Researcher: The target is an HTH iclR-type domain-containing protein from Candidatus Bathyarchaeota archaeon.

Target sequence: MSQESKLKVQIEHRGIRHTIEGEPEKVLRAINQYISEIYPAYDIVSRLIYSPDYLTLLDEVSSFINLTKDGQPILLRSDLPTDQAVAAILLAIQAAFKLGRRAGDDAQVAEIAKATGKAQKTVQNTLTEMSRAGIVERIGKGSYRLTTAGLREVQETLKTLREAGEGGSEGERGERV

Starting minibinder: MLKTMRRFISFFLSLGFTVEIIDDRTAIVWMPLPEEEDGEEKEQLLATMKFKNDEEATIYIYDPEEAKRLLQ

Backbone model:
């Protein structure tokens, strides 16, 4: 149910200005359609790529990971199994990349081990298993990133863990920020 | 961050675009391009969004030729 005031957006392209006014969601749809009309490839690109809203995703998993201004992932839990810790770090790296805070969407095994606090051999074994399961993919020598399927699966796993924790005893004890 | 600015950033992120946050009022949207060379991912500068407040924003949409020149 919307309680927001009207939104007014001026769009400028090739020296021509258009004004779109209305409810925020209607304005966004109109902007999307306008861009699709002037950039035919835009519509094709936007339909073919599964991508989460990384801002909302980062908020939802903020009890597990944080992202610094320079795009460094920080794991906030030391009690996660290795596969969940690795997944969380790789998710944060993807978010850092999509928010323009990092040059690549992949990470070296050593980087992942350092960020998770897990032994490098353990991380390598975990990444091998996750790769066999289609959750991650190897990009180059010692470098990995989440696949599209992995991104979706990790997102759901962390959300489920957060909800289970909120329904448990931690929420009752006045959790700190 | 303004609620409207967050809403626009989230929208473009959900479409698979890269959104570079410049400050608390300005974001740049990058559209992925098909790779033509050596497998390097390429991005085209699509738009700059400026948010005056939660009710007013301006979106500058780059012409494809203008975007190519800025990336050179």
């Amino acid at each position: 149910m919307s309680q927001e005031s009207k939104l007014k957006v001026q769009i400028e392209h090739r020296g021509i200005r258009h004004t779109i006014e209305g409810e925020p969601e209607k304005v966004l749809r109109a902007i999307n359609q306008y861009i699709s009309e002037i950039y035919p490839a835009y519509d094709i690109v936007s339909r073919l790529i599964y991508s989460p809203d990384y801002l909302t995703l980062l908020d939802e998993v903020s009890s597990f990971i944080n992202l610094t201004k320079d795009g460094q992932p920080i794991l906030l839990r030391s009690d996660l199994p290795t596969d969940q810790a690795v997944a969380a770090i790789l998710l944060a790296i993807q978010a850092a990349f999509k928010l323009g805070r990092r040059a690549g969407d992949d990470a070296q095994v050593a980087e992942i081990a350092k960020a998770t606090g897990k032994a490098q051999k353990t991380v390598q074994n975990t990444l091998t298993e996750m790769s066999r399961a289609g959750i991650v993919e190897r990009i180059g020598k010692g470098s990995y990133r989440l696949t599209t399927a992995g991104l979706r699966e990790v997102q759901e796993t962390l959300k489920t863990l957060r909800e289970a924790g909120e329904g448990g005893s931690e929420g009752e004890r006045g959790e700190r920020v | 961050m303004l609620k409207t600015m967050r809403r626009f950033i989230s929208f473009f992120l959900s479409l698979g675009f890269t959104v570079e946050i410049i400050d608390d009022r300005t974001a740049i949207v990058w559209m992925p391009l098909p790779e033509e060379e050596d497998g390097e991912e390429k991005e085209q500068l699509l738009a700059t969004m400026k948010f005056k407040n939660d009710e007013e924003a301006t979106i500058y949409i780059y012409d494809p030729e203008e975007a190519k020149r800025l990336l050179q």

Modeller: All structures and binding effects here come from computation, not measurement.

Researcher: What does R6K/L13F/E55N do to the binder?

Modeller: The predicted effect is neutral, so the starting design remains the reference. In the binder's first helix, Lys6 gives up arginine's contacts with target Leu55 and Asp59. Phe13 leaves leucine's site at target Tyr54, Lys98 and Leu99 for Leu58. Loop residue Asn55 keeps the backbone pairing with target Lys8 and adds a hydrogen bond to the target's Lys6 backbone. Gains and losses may cancel.

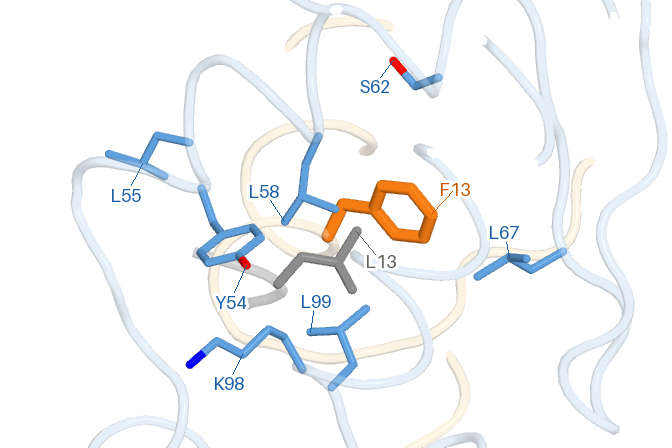
L13F near target Tyr54, Leu58, Lys98 and Leu99, with the old side chain gray, the new one orange and target residues blue. Here and below, any dashes link polar atoms that lie close in one sampled model; the discussion ignores those that don't recur across predictions.

Researcher: What about E40R, in a binder loop?

Modeller: Its predicted effect is positive, and this mutant becomes the reference. Glu40 has no stable partner, whereas Arg40 forms a salt bridge with target Asp106. Reversing the charge probably suits that acidic neighbour. Binder Phe17 and Met31 also gain packing against target Val45.

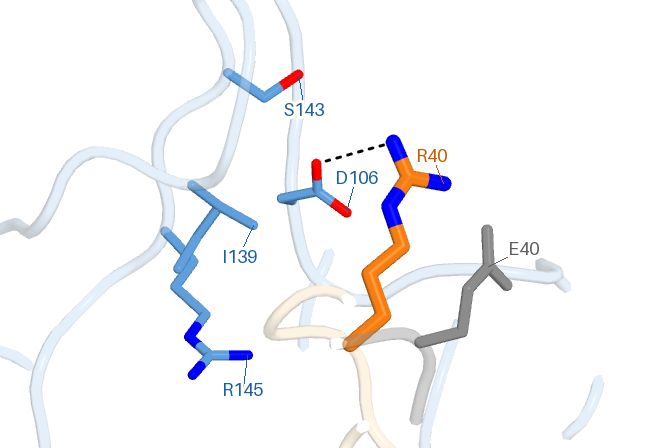
E40R with target Asp106, Ile139 and Arg145.

Researcher: And L13F/R40E/A57L?

Modeller: The predicted effect is negative. The binder shifts, Phe13 only grazes the target, and returning to Glu40 removes the Asp106 salt bridge. Leu57, in the fourth strand, adds packing on target Val9, but the first helix loses contacts with that residue and target Leu55. Since L13F also appears in a neutral mutant, it can't simply take the blame.

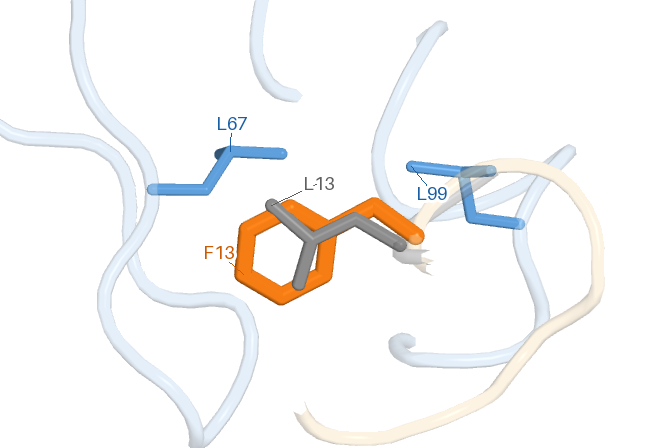
L13F with target Leu67 and Leu99.

Researcher: How does R7V/T18Q/I61P compare?

Modeller: Here the predicted effect is strongly negative. Binder Ile61 normally pairs its fourth-strand backbone with target Glu12 and packs among Ile11, Tyr34, Ile35 and Ile38. Proline, which lacks a backbone NH, loses the pairing and part of that packing. Helical Val7 gives up target Glu4 and Pro24, while first-strand Gln18 merely brushes target Lys98. The broken pairing is a plausible cause, though it isn't isolated.

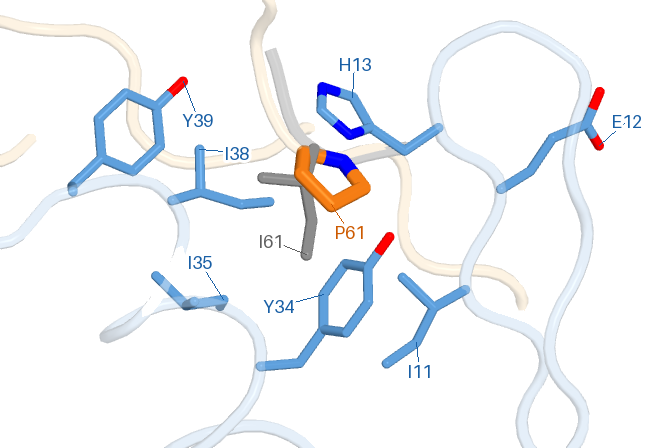
I61P with target Ile11, Glu12, His13 and Ile38.

Researcher: What happens with F11Y/F17Y/E41N?

Modeller: This gives a positive predicted effect and becomes the reference. Binder Tyr11, in the helix, still packs on target Leu28 and Asn32, and Tyr17, in the following loop, keeps Tyr42 but loses Val45. Loop residue Asn41 stays against target Phe97. It sacrifices glutamate's salt bridge with target Lys98 but removes a negative charge near Asp105. Binder Glu35 also gains a salt bridge with target Arg145. Relieved repulsion may help, although the three mutations can't be separated.

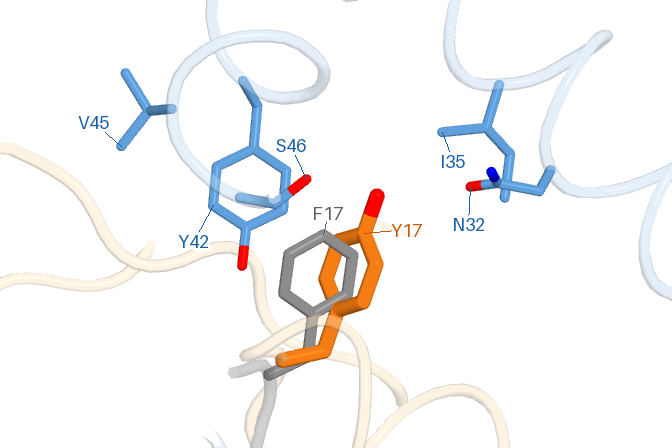
F17Y with target Tyr42, Val45 and Ser46.

Researcher: What comes of M31V/A57I/I61L?

Modeller: A large negative effect is predicted. In the binder's second strand, the shorter Val31 loses methionine's packing on target Tyr39 and Tyr42. In the fourth, Leu61 stays in its hydrophobic site but drops a backbone hydrogen bond to target His13. Ile57 adds contacts with target Leu7 and Val9, evidently too little to rescue the combination.

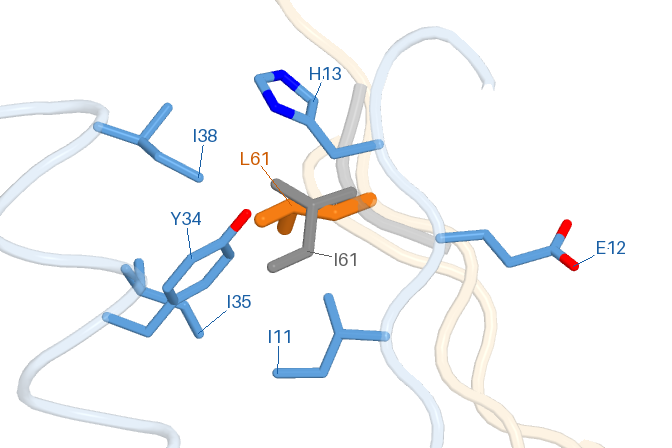
I61L with target Ile11, His13, Tyr34 and Ile38.

Researcher: And A57S alone?

Modeller: The prediction is essentially unchanged, so we keep the reference. Like alanine, binder Ser57 pairs with target Lys8 and Gln10 through its backbone, and the small hydroxyl seems to be accommodated.

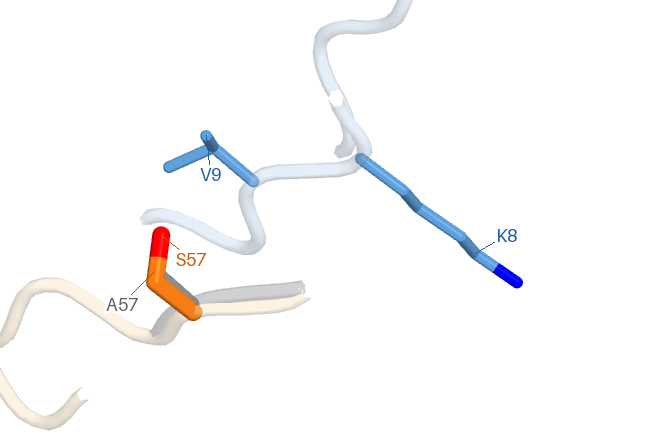
A57S with target Lys8 and Val9.

Researcher: What does reversing the charge with E55R do?

Modeller: Its predicted effect is neutral, and the reference stands. This binder loop residue holds target Lys8 through backbone hydrogen bonds, which arginine preserves. That probably explains why the charge matters so little.

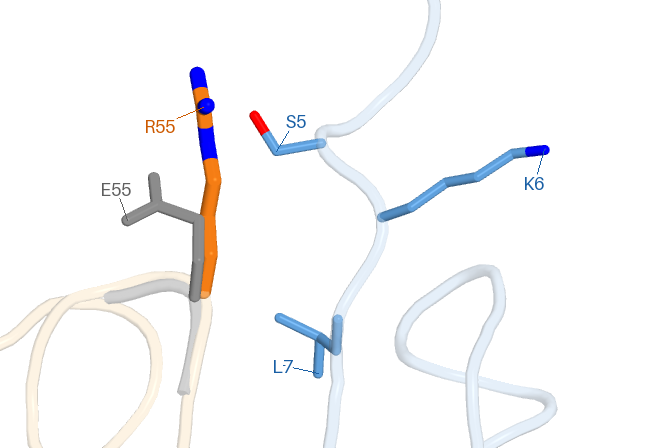
E55R with target Ser5, Lys6 and Leu7.

Researcher: How does F8V/E43K/L46K fare?

Modeller: The predicted effect is negative, and large. In the binder's helix, Phe8 spans target Leu7, Val9, Leu28 and Ile31, while valine reaches only Leu28. In the third strand, Lys43 loses target Phe97, and Lys46 loses Ile35 and Tyr39. Shrinking one hydrophobic side chain and charging another probably leaves these nonpolar surfaces poorly covered.

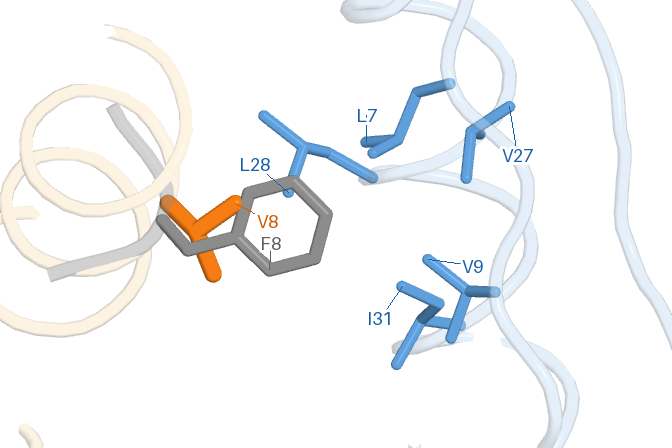
F8V with target Leu7, Val9, Leu28 and Ile31.

Researcher: What about L13H in the first helix?

Modeller: It has a negative predicted effect. Binder His13 retains target Ser51, Tyr54 and Leu99, and trades packing on Lys98 for a hydrogen bond to its backbone. Burying a polar ring in this largely nonpolar site may cost more than that bond returns.

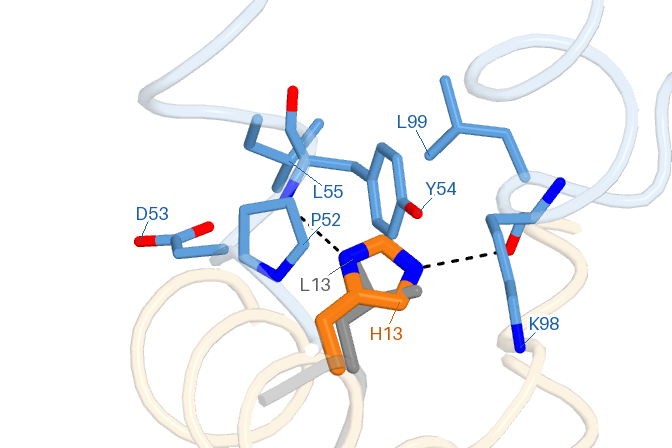
L13H with target Tyr54, Lys98 and Leu99.

Researcher: And E20I/P32W/N41K?

Modeller: Together, their predicted effect is negative. Binder Ile20, in the first strand, loosens its contact with target Gly100. Second-strand Trp32 packs on target Phe97 in place of proline's Tyr42, and loop residue Lys41 loses Phe97. Binder Glu35 and Gly39 both release target Arg145, so a disturbed loop may contribute.

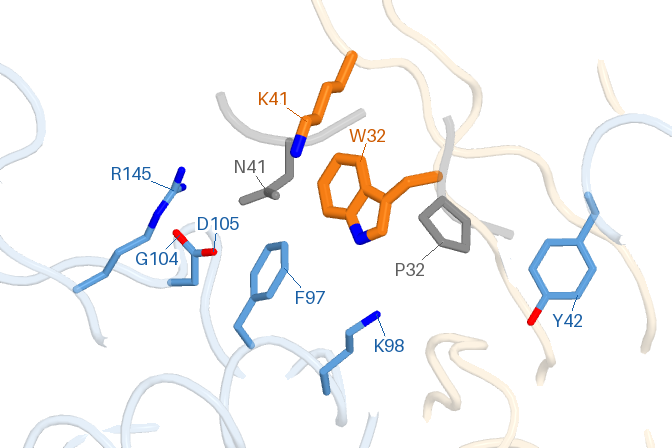
P32W and N41K with target Tyr42, Phe97, Asp105 and Arg145.

Researcher: What is the result of F8L/L15M/Y62Q?

Modeller: The predicted effect comes out negative. Binder Leu8 only skims the hydrophobic patch that phenylalanine fills. At the helix end, Met15 packs on target Ser46, but the backbone bond to Tyr42 is gone. Loop residue Gln62 keeps its backbone bond to target Tyr39. As with valine, a smaller residue at position 8 accompanies a setback, though neither is tested alone.

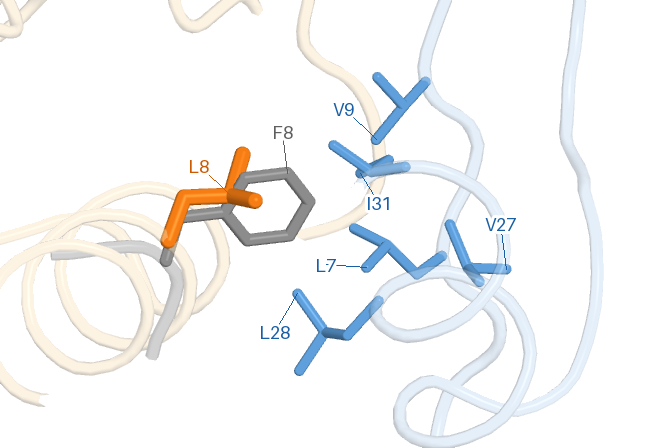
F8L with target Val9, Leu28 and Ile31.

Researcher: What does I59V change in the fourth strand?

Modeller: There is no appreciable predicted effect, and the reference is retained. Binder Val59 loses target Ile31 but keeps Val9 and the backbone pairing with Gln10 and Glu12. Both side chains are β-branched and suit a strand, so the extra carbon appears dispensable.

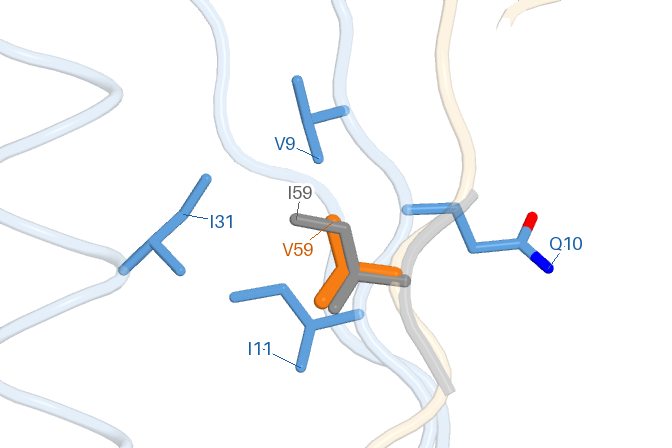
I59V with target Val9, Gln10, Ile11 and Ile31.

Researcher: And G39V, in the loop before the third strand?

Modeller: For this mutant the predicted effect is negative. Binder Gly39 makes a backbone hydrogen bond to target Arg145, whereas valine finds no lasting contact, and packing rearranges elsewhere. The loop may need a backbone shape that glycine adopts easily and valine resists.

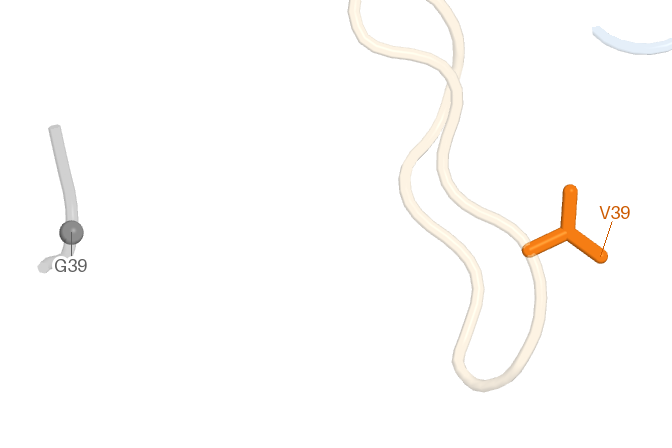
G39V, with no target residue near enough to be drawn.

Researcher: How about L46W in the third strand?

Modeller: A negative effect is predicted. Binder Leu46 touches both Ile35 and Tyr39 of the target, but tryptophan keeps only Ile35. The larger, rigid ring probably fits this site less well.

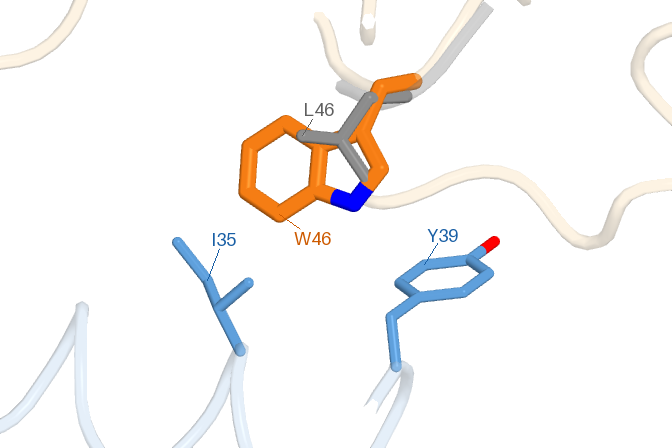
L46W with target Ile35 and Tyr39.

Researcher: What does A57D do?

Modeller: Its predicted effect is negative. Binder Asp57 keeps the backbone pairing with target Gln10 but loses it with Lys8. Since serine is tolerated, polarity alone is an unlikely explanation. Aspartate is a poor strand former, and its charge may sit badly beside target Val9.

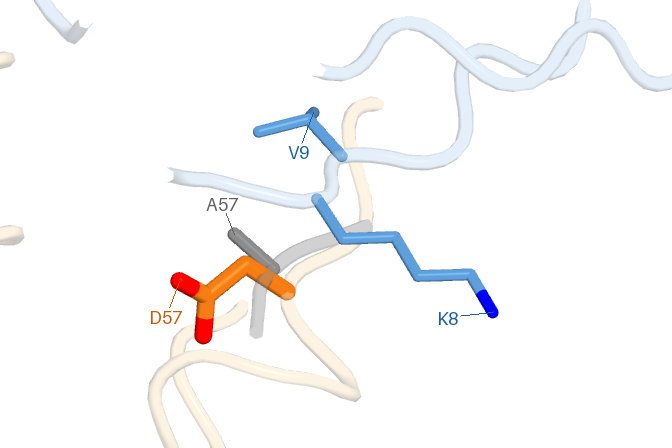
A57D with target Lys8 and Val9.

Researcher: And R6L/R7A/D54K?

Modeller: The predicted effect is strongly negative. In the binder's helix, Leu6 keeps target Leu55 but loses the Asp59 salt bridge, and Ala7 gives up arginine's packing on target Pro24 and Leu28. Binder Ile9, Ser10 and Leu13 lose contacts too, while loop position 54 stays peripheral. The neutral R6K mutant also lacks that salt bridge, so broader loosening of the helix seems the likelier cause.

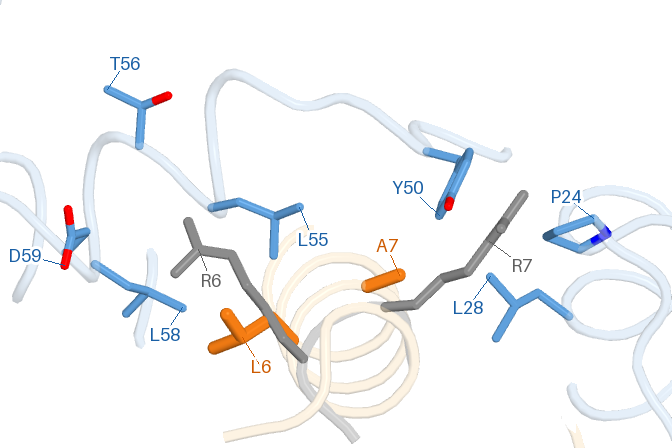
R6L and R7A with target Pro24, Leu28, Leu55 and Asp59.

Researcher: Which design is best overall?

Modeller: The one carrying F11Y/F17Y/E40R/E41N. Its predicted gain over the start is large, and the interface is modelled with confidence. Arg40's salt bridge with target Asp106 doesn't persist in this model, so its contribution may be less direct.

Final sequence: MLKTMRRFISYFLSLGYTVEIIDDRTAIVWMPLPEEEDGRNKEQLLATMKFKNDEEATIYIYDPEEAKRLLQ

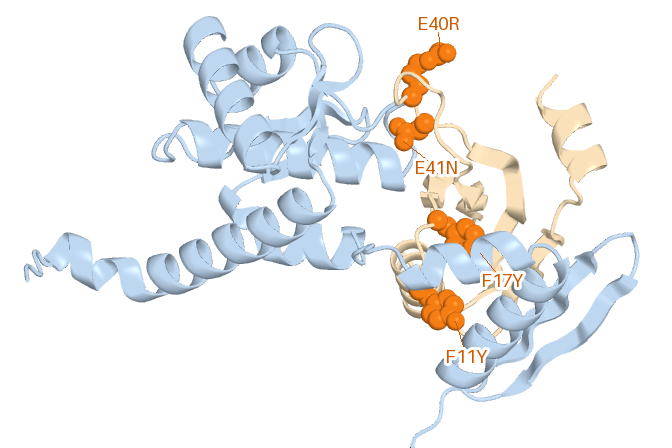
The final complex, with the target pale blue, the binder pale orange and the mutated side chains as orange spheres.

Researcher: So what does this target want from a binder?

Modeller: The predictions favor a strand that pairs with target Lys8, Gln10 and Glu12, supported by hydrophobic packing. On the binder, that means small, uncharged alanine or serine at 57, isoleucine or valine at 59, and isoleucine at 61. Position 55 works through its backbone and accepts either charge.

In the binder's helix, they favor the large ring of Phe8 against target Leu7, Val9, Leu28 and Ile31, the long Arg7 over Pro24 and Leu28, and nonpolar Leu13 by Tyr54 and Leu99. Binder Met31 and Leu46 cover target Ile35, Tyr39 and Tyr42, and tyrosines at 11 and 17 are compatible. In the loop near target Asp105, Asp106 and Arg145, the preferred pattern is Gly39, Arg40 and Asn41.

Single mutations argue against histidine at binder position 13, valine at 39, tryptophan at 46 and aspartate at 57. Combined mutants suggest, less directly, avoiding proline in the pairing strand, lysine at 46, and shorter side chains at 7, 8 and 31.